# Side-chain substitutions in an antibody Fv directed at a ClpS domain protein

The target was the adaptor protein ClpS core domain-containing protein from Marinilabiliales.

Target sequence: MFGSRDIRTDKEESDVISDLLNRKTLMLINDDFHTFDFVVDALVDVCEHEPDQAEQCAYITHYKGKCDVKKGKMSTIKPMRDRLAEKGLKVNIV

Starting Fv, numbered sequentially along each chain: VH: QVQLVQSGAEVKKPGASVKVSCKGSGYNFKYSIIHWVRQAPGQRLEWIGEIFLLYATPRYNQKFKGRVTLTVDISASTAYMELSSLRSEDTAVYYCARSITAGGPLDIWGQGTLVTVSS VL: DVVMTQSPLSLPVTPGEPASISCRSSQSLLASNGNTRLNWYLQKPGQSPQLLIYGVSYRFSGVPDRFSGSGSGTDFTLKISRVEAEDVGVYYCMQSVEVPFTFGQGTKVEIK

All structures, and all gains, losses and neutral effects, were computed rather than measured.

## 1. Heavy-chain position 31

Changing heavy-chain tyrosine 31 to lysine was predicted to loosen binding greatly. In CDR-H1, the tyrosine had rested against target Phe36, Asp37, Val40 and Glu55, hydrogen bonding to the last. Lysine formed salt bridges with both acids but abandoned the two nonpolar residues, suggesting that complementary charge could not replace the ring's packing. The starting design remained the template.

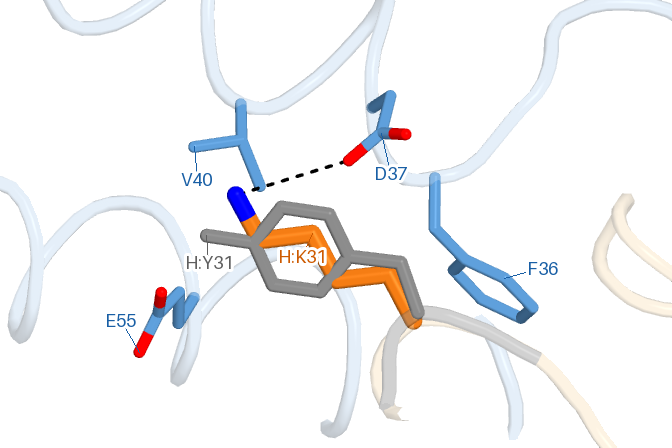
Heavy-chain tyrosine 31 (gray) to lysine (orange), with target Phe36, Asp37, Val40 and Glu55 in blue. Here and below, any dashes link polar atoms that lie close in one sampled model; the discussion ignores those that don't recur across predictions.

## 2. Heavy-chain positions 31, 55 and 101

On changing heavy-chain tyrosine 31 to tryptophan, tyrosine 55 to glycine and threonine 101 to leucine, predicted binding deteriorated. Each position surrendered a hydrogen bond, to target Glu55, the Gln56 backbone and the Asp32 backbone respectively. Tryptophan also lost target Phe36, and glycine kept no lasting contact, although leucine preserved threonine's packing. No single substitution could be blamed, and none was kept.

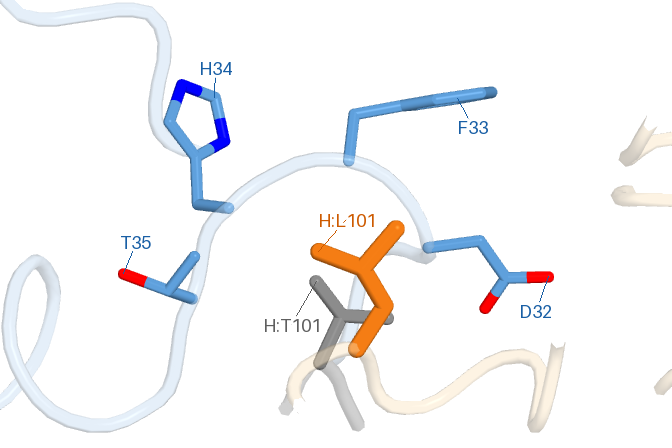
Heavy-chain threonine 101 to leucine, beside target Asp32, Phe33, His34 and Thr35.

## 3. Heavy-chain positions 52, 55 and 59

Computed binding fell sharply after substitution of heavy-chain phenylalanine 52 to methionine, tyrosine 55 to proline and arginine 59 to tyrosine. Together, the original CDR-H2 residues had covered target Phe36, Gln56, Tyr59 and Tyr63. The variant could not be placed reliably, so disruption of this largely aromatic patch was only a possible explanation. The template stood.

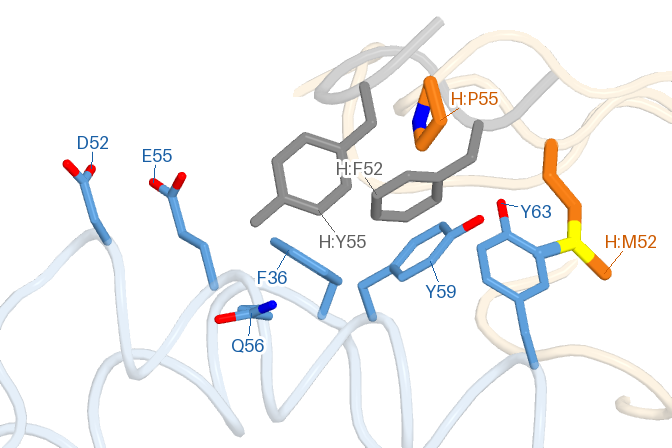
Heavy-chain tyrosine 55 to proline and phenylalanine 52 to methionine, with target Phe36, Gln56, Tyr59 and Tyr63.

## 4. Heavy-chain position 52, light-chain positions 35 and 54

A variant combining heavy-chain phenylalanine 52 to isoleucine with light-chain asparagine 35 to arginine and tyrosine 54 to phenylalanine was modelled as a far weaker binder. In the template, both light-chain residues had touched target Phe33, and the asparagine had hydrogen bonded to the target Asp31 backbone. No dependable bound arrangement emerged to explain the loss, and the variant was discarded.

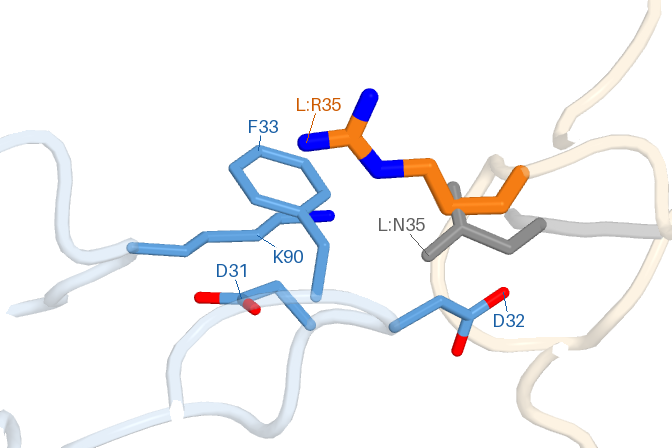
Light-chain asparagine 35 to arginine, with target Asp31, Asp32, Phe33 and Lys90.

## 5. Heavy-chain position 104

In the heavy-chain glycine 104 to alanine variant, predicted association was stronger than in the template. The contacts did not explain why: this CDR-H3 glycine had only grazed target Asp32, alanine made no persistent contact, and interactions with target His62 and Asp31 disappeared elsewhere. This variant became the template.

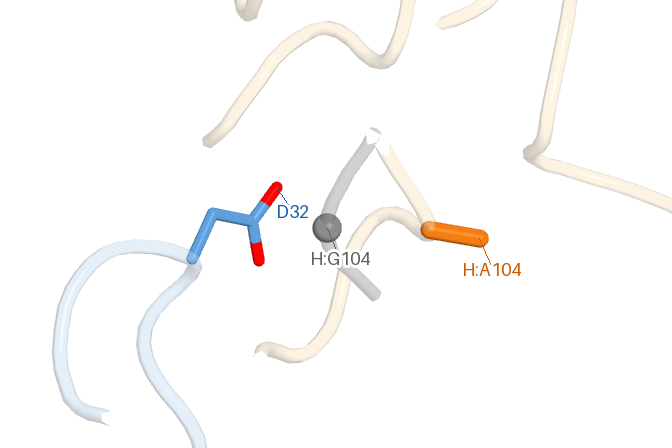
Heavy-chain glycine 104 to alanine, with target Asp32.

## 6. Heavy-chain position 52

With heavy-chain phenylalanine 52 changed to valine, the binder was expected to fall far short of the template. Valine still met target Phe36, Tyr59 and Tyr63. However, hydrogen bonds from heavy-chain Glu50 to target Tyr63 and from heavy-chain Tyr55 to the target Gln56 backbone vanished, while others formed. The broad ring probably filled this site better and supported its neighbours. Phenylalanine stayed.

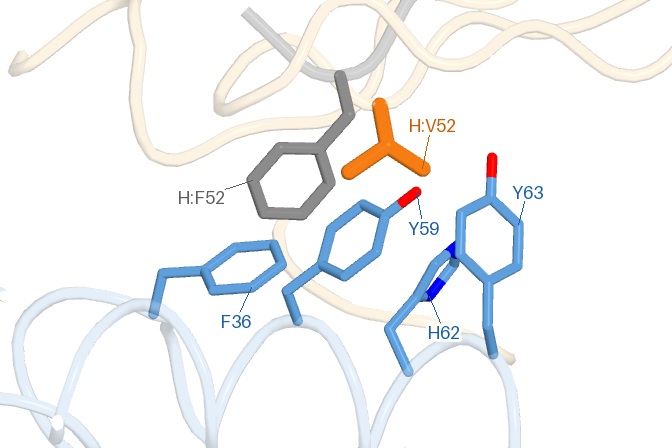
Heavy-chain phenylalanine 52 to valine, with target Phe36, Tyr59, His62 and Tyr63.

## 7. Heavy-chain position 33

Changing heavy-chain isoleucine 33 to arginine gave much looser predicted binding. The CDR-H1 isoleucine had nestled against target Phe36 and His62. A long, charged side chain plausibly fitted poorly beside those rings, though the variant's position on the target was too uncertain to confirm this. The template was retained.

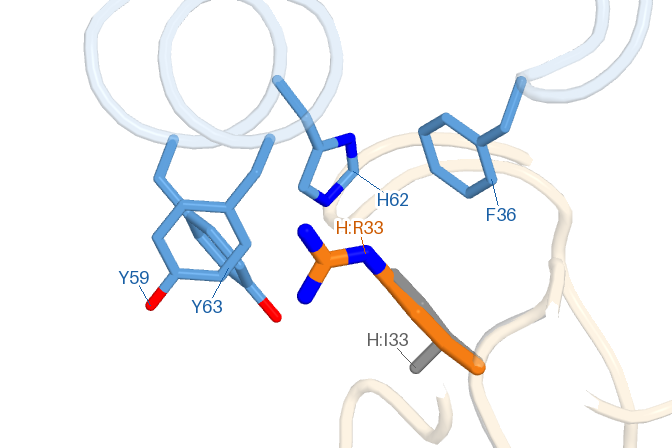
Heavy-chain isoleucine 33 to arginine, overlaid on the template's pose, with target Phe36, Tyr59, His62 and Tyr63.

## 8. Heavy-chain positions 99, 101 and 102

On changing heavy-chain serine 99 to methionine, threonine 101 to isoleucine and alanine 102 to methionine, computed binding improved. Within CDR-H3, Ala102 had contacted only target Asp32. Its replacement reached target Thr35, Phe36, Val39, Ala58, Thr61 and His62, while its backbone hydrogen bonded to target Asn30 and His34. Methionine's flexible, nonpolar chain seemed well suited to this recess among helical residues.

Heavy-chain Ile101 added packing against target His34, heavy-chain Met99 made only glancing contacts, and the heavy-chain Gly103 backbone gained a hydrogen bond to target His62. No substitution was tested alone, so the gain belonged to the set, which entered the template.

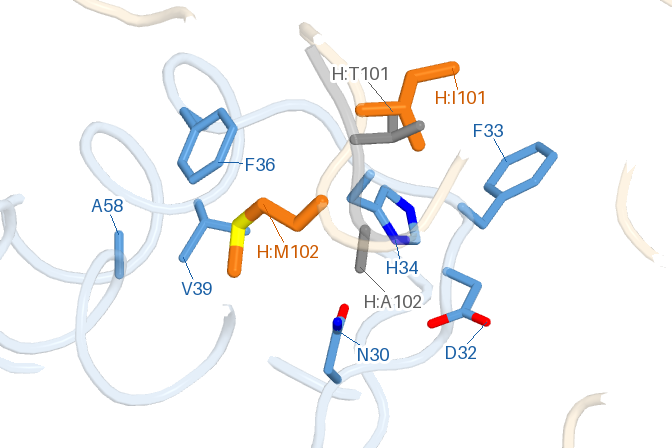
Heavy-chain alanine 102 to methionine and threonine 101 to isoleucine, with target Asn30, Phe33, His34, Phe36, Val39 and Ala58.

## 9. Heavy-chain positions 57, 101 and 102

Predicted binding declined after substitution of heavy-chain threonine 57 to proline, isoleucine 101 to glycine and methionine 102 to alanine. Proline lost threonine's contact with target Tyr59, and the shortened CDR-H3 residues merely skimmed the surface. Emptying the recess probably contributed, but heavy-chain Tyr55 also released target Gln56, so the cause may have been shared. The template was unchanged.

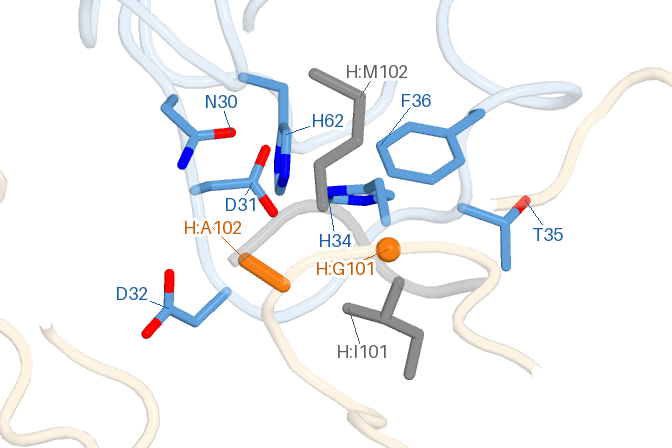
Heavy-chain methionine 102 to alanine and isoleucine 101 to glycine, with target Asn30, His34, Thr35, Phe36 and His62.

## 10. Light-chain position 37

The light-chain arginine 37 to histidine variant was modelled as a weaker binder than the template. A salt bridge from CDR-L1 to target Asp32 became a hydrogen bond, and CDR-H3 lost some contacts. Shorter and usually neutral, histidine was presumably a poorer partner for the carboxylate. Arginine was kept.

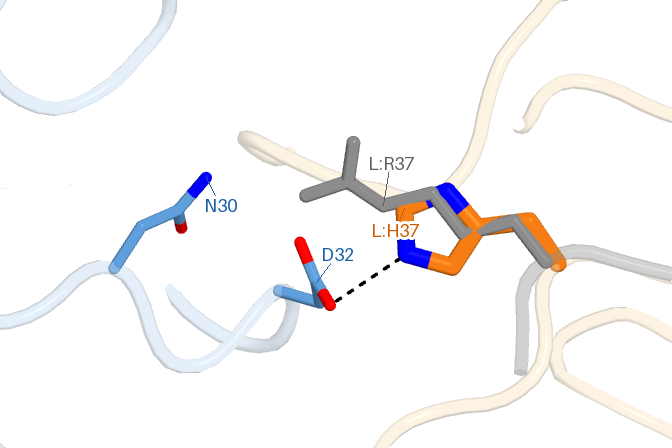
Light-chain arginine 37 to histidine, with target Asn30 and Asp32.

## 11. Heavy-chain position 52

In the heavy-chain phenylalanine 52 to proline variant, computed association was far weaker than in the template. Proline retained target Tyr59 but lost Phe36 and Tyr63. New contacts, including a salt bridge from heavy-chain Lys30 to target Glu55, evidently did not compensate. As with valine, a small nonpolar residue seemed unable to replace the aromatic ring, and the substitution was dropped.

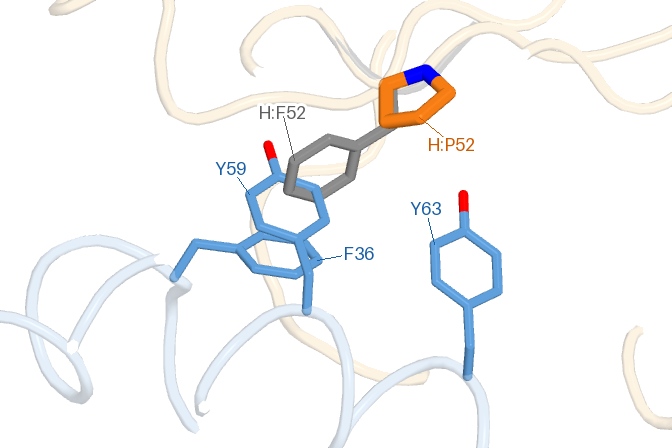
Heavy-chain phenylalanine 52 to proline, with target Phe36, Tyr59 and Tyr63.

## 12. Heavy-chain positions 32, 54 and 57

With heavy-chain serine 32 changed to methionine, leucine 54 to tyrosine and threonine 57 to tryptophan, the binder was predicted to underperform the template severely. Serine had brushed target Phe36, while leucine and threonine had lain against target Glu55 and Tyr59 respectively. Every replacement added bulk, making crowding conceivable, but no trustworthy complex was obtained to show it. None was adopted.

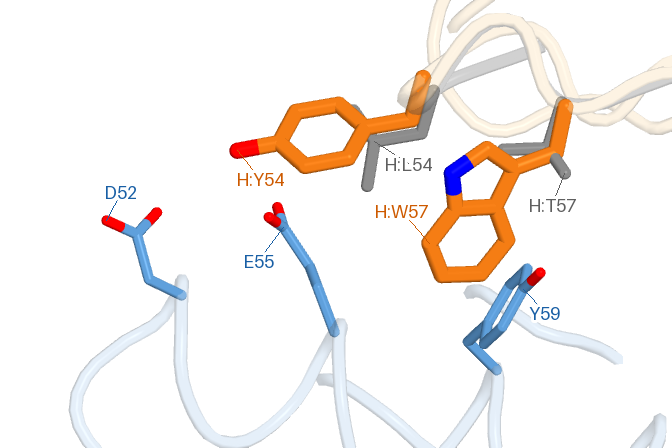
Heavy-chain leucine 54 to tyrosine and threonine 57 to tryptophan, overlaid on the template's pose, with target Asp52, Glu55 and Tyr59.

## 13. Heavy-chain positions 57, 100 and 101

Changing heavy-chain threonine 57 to proline, isoleucine 100 to aspartate and isoleucine 101 to glycine was expected to loosen binding greatly. Aspartate still touched target Thr35 but lacked isoleucine's main-chain hydrogen bond to target Phe36. Proline and glycine again shed packing. The loss exceeded that of variant 9, which shared those two substitutions, hinting that a carboxylate suited heavy-chain position 100 poorly. The template stood.

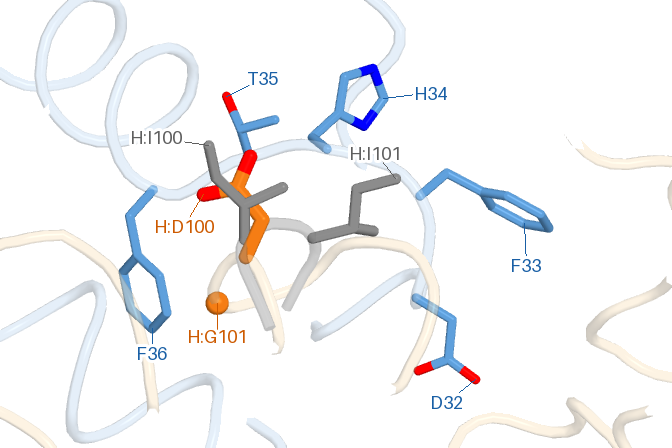
Heavy-chain isoleucine 100 to aspartate and isoleucine 101 to glycine, with target Phe33, His34, Thr35 and Phe36.

## 14. Light-chain position 33

On changing light-chain asparagine 33 to histidine, predicted binding held roughly steady. This CDR-L1 position kept its hydrogen bond to target Asp32 but exchanged those to target Asn30 and Lys90 for packing against Asn30, Asp32 and Gly65. The trade appeared about even, and the template kept asparagine.

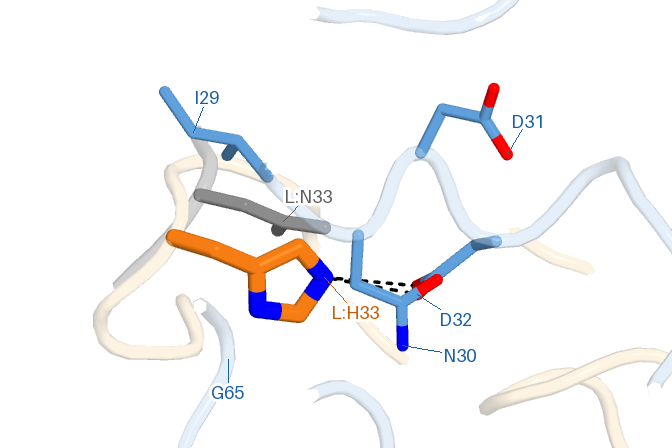
Light-chain asparagine 33 to histidine, with target Asn30, Asp32 and Gly65.

## 15. Heavy-chain positions 28 and 104, light-chain position 33

Computed binding rose after substitution of heavy-chain asparagine 28 to threonine and alanine 104 to glycine, together with light-chain asparagine 33 to histidine. Histidine repeated the contacts it had made when neutral on its own. Threonine, like its predecessor, scarcely reached target Asp37, and glycine had no stable contact. These interactions left the gain unexplained, particularly as the return to glycine undid an earlier favorable change. All three substitutions were carried forward.

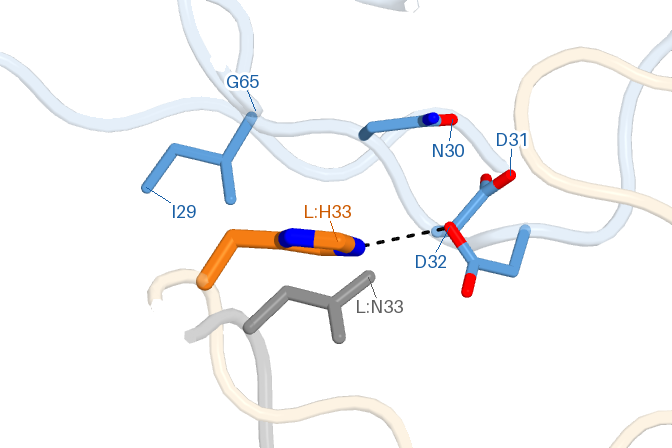
Light-chain asparagine 33 to histidine, with target Ile29, Asn30, Asp31, Asp32 and Gly65.

## The resulting design and the target's preferences

Variant 15 was the best overall, with a confidently modelled interface and predicted binding far better than that of the starting design.

Final Fv: VH: QVQLVQSGAEVKKPGASVKVSCKGSGYTFKYSIIHWVRQAPGQRLEWIGEIFLLYATPRYNQKFKGRVTLTVDISASTAYMELSSLRSEDTAVYYCARMIIMGGPLDIWGQGTLVTVSS VL: DVVMTQSPLSLPVTPGEPASISCRSSQSLLASHGNTRLNWYLQKPGQSPQLLIYGVSYRFSGVPDRFSGSGSGTDFTLKISRVEAEDVGVYYCMQSVEVPFTFGQGTKVEIK

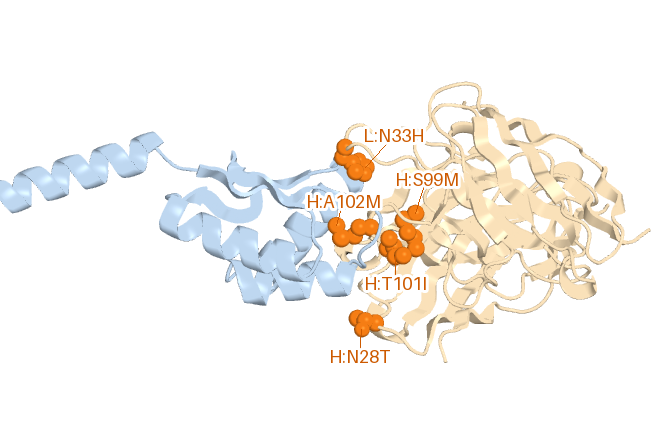
The final complex, with the target pale blue, the binder pale orange and side chains differing from the start as orange spheres.

Against the target's helices, the predictions favored aromatic and nonpolar heavy-chain residues: Tyr31 beside target Val40 and Glu55, Ile33 against target Phe36 and His62, and Phe52 among target Phe36, Tyr59 and Tyr63. Heavy-chain Glu50 and Tyr55 supplied nearby hydrogen bonds, though neither was tested alone.

In CDR-H3, they favored a nonpolar run of Met99, Ile100, Ile101 and Met102, judged as a group, with backbone hydrogen bonds to the target and the last side chain reaching target Val39 and Ala58. On the light chain, they preferred positively charged Arg37 opposite target Asp32, while light-chain position 33 accepted asparagine or histidine.

The predictions argued against charge at heavy-chain positions 31 and 33, smaller residues at heavy-chain position 52, and loss of the light-chain salt bridge. Combinations that stripped CDR-H3 of its nonpolar side chains, removed heavy-chain Tyr55 or added bulk around CDR-H2 were also disfavored.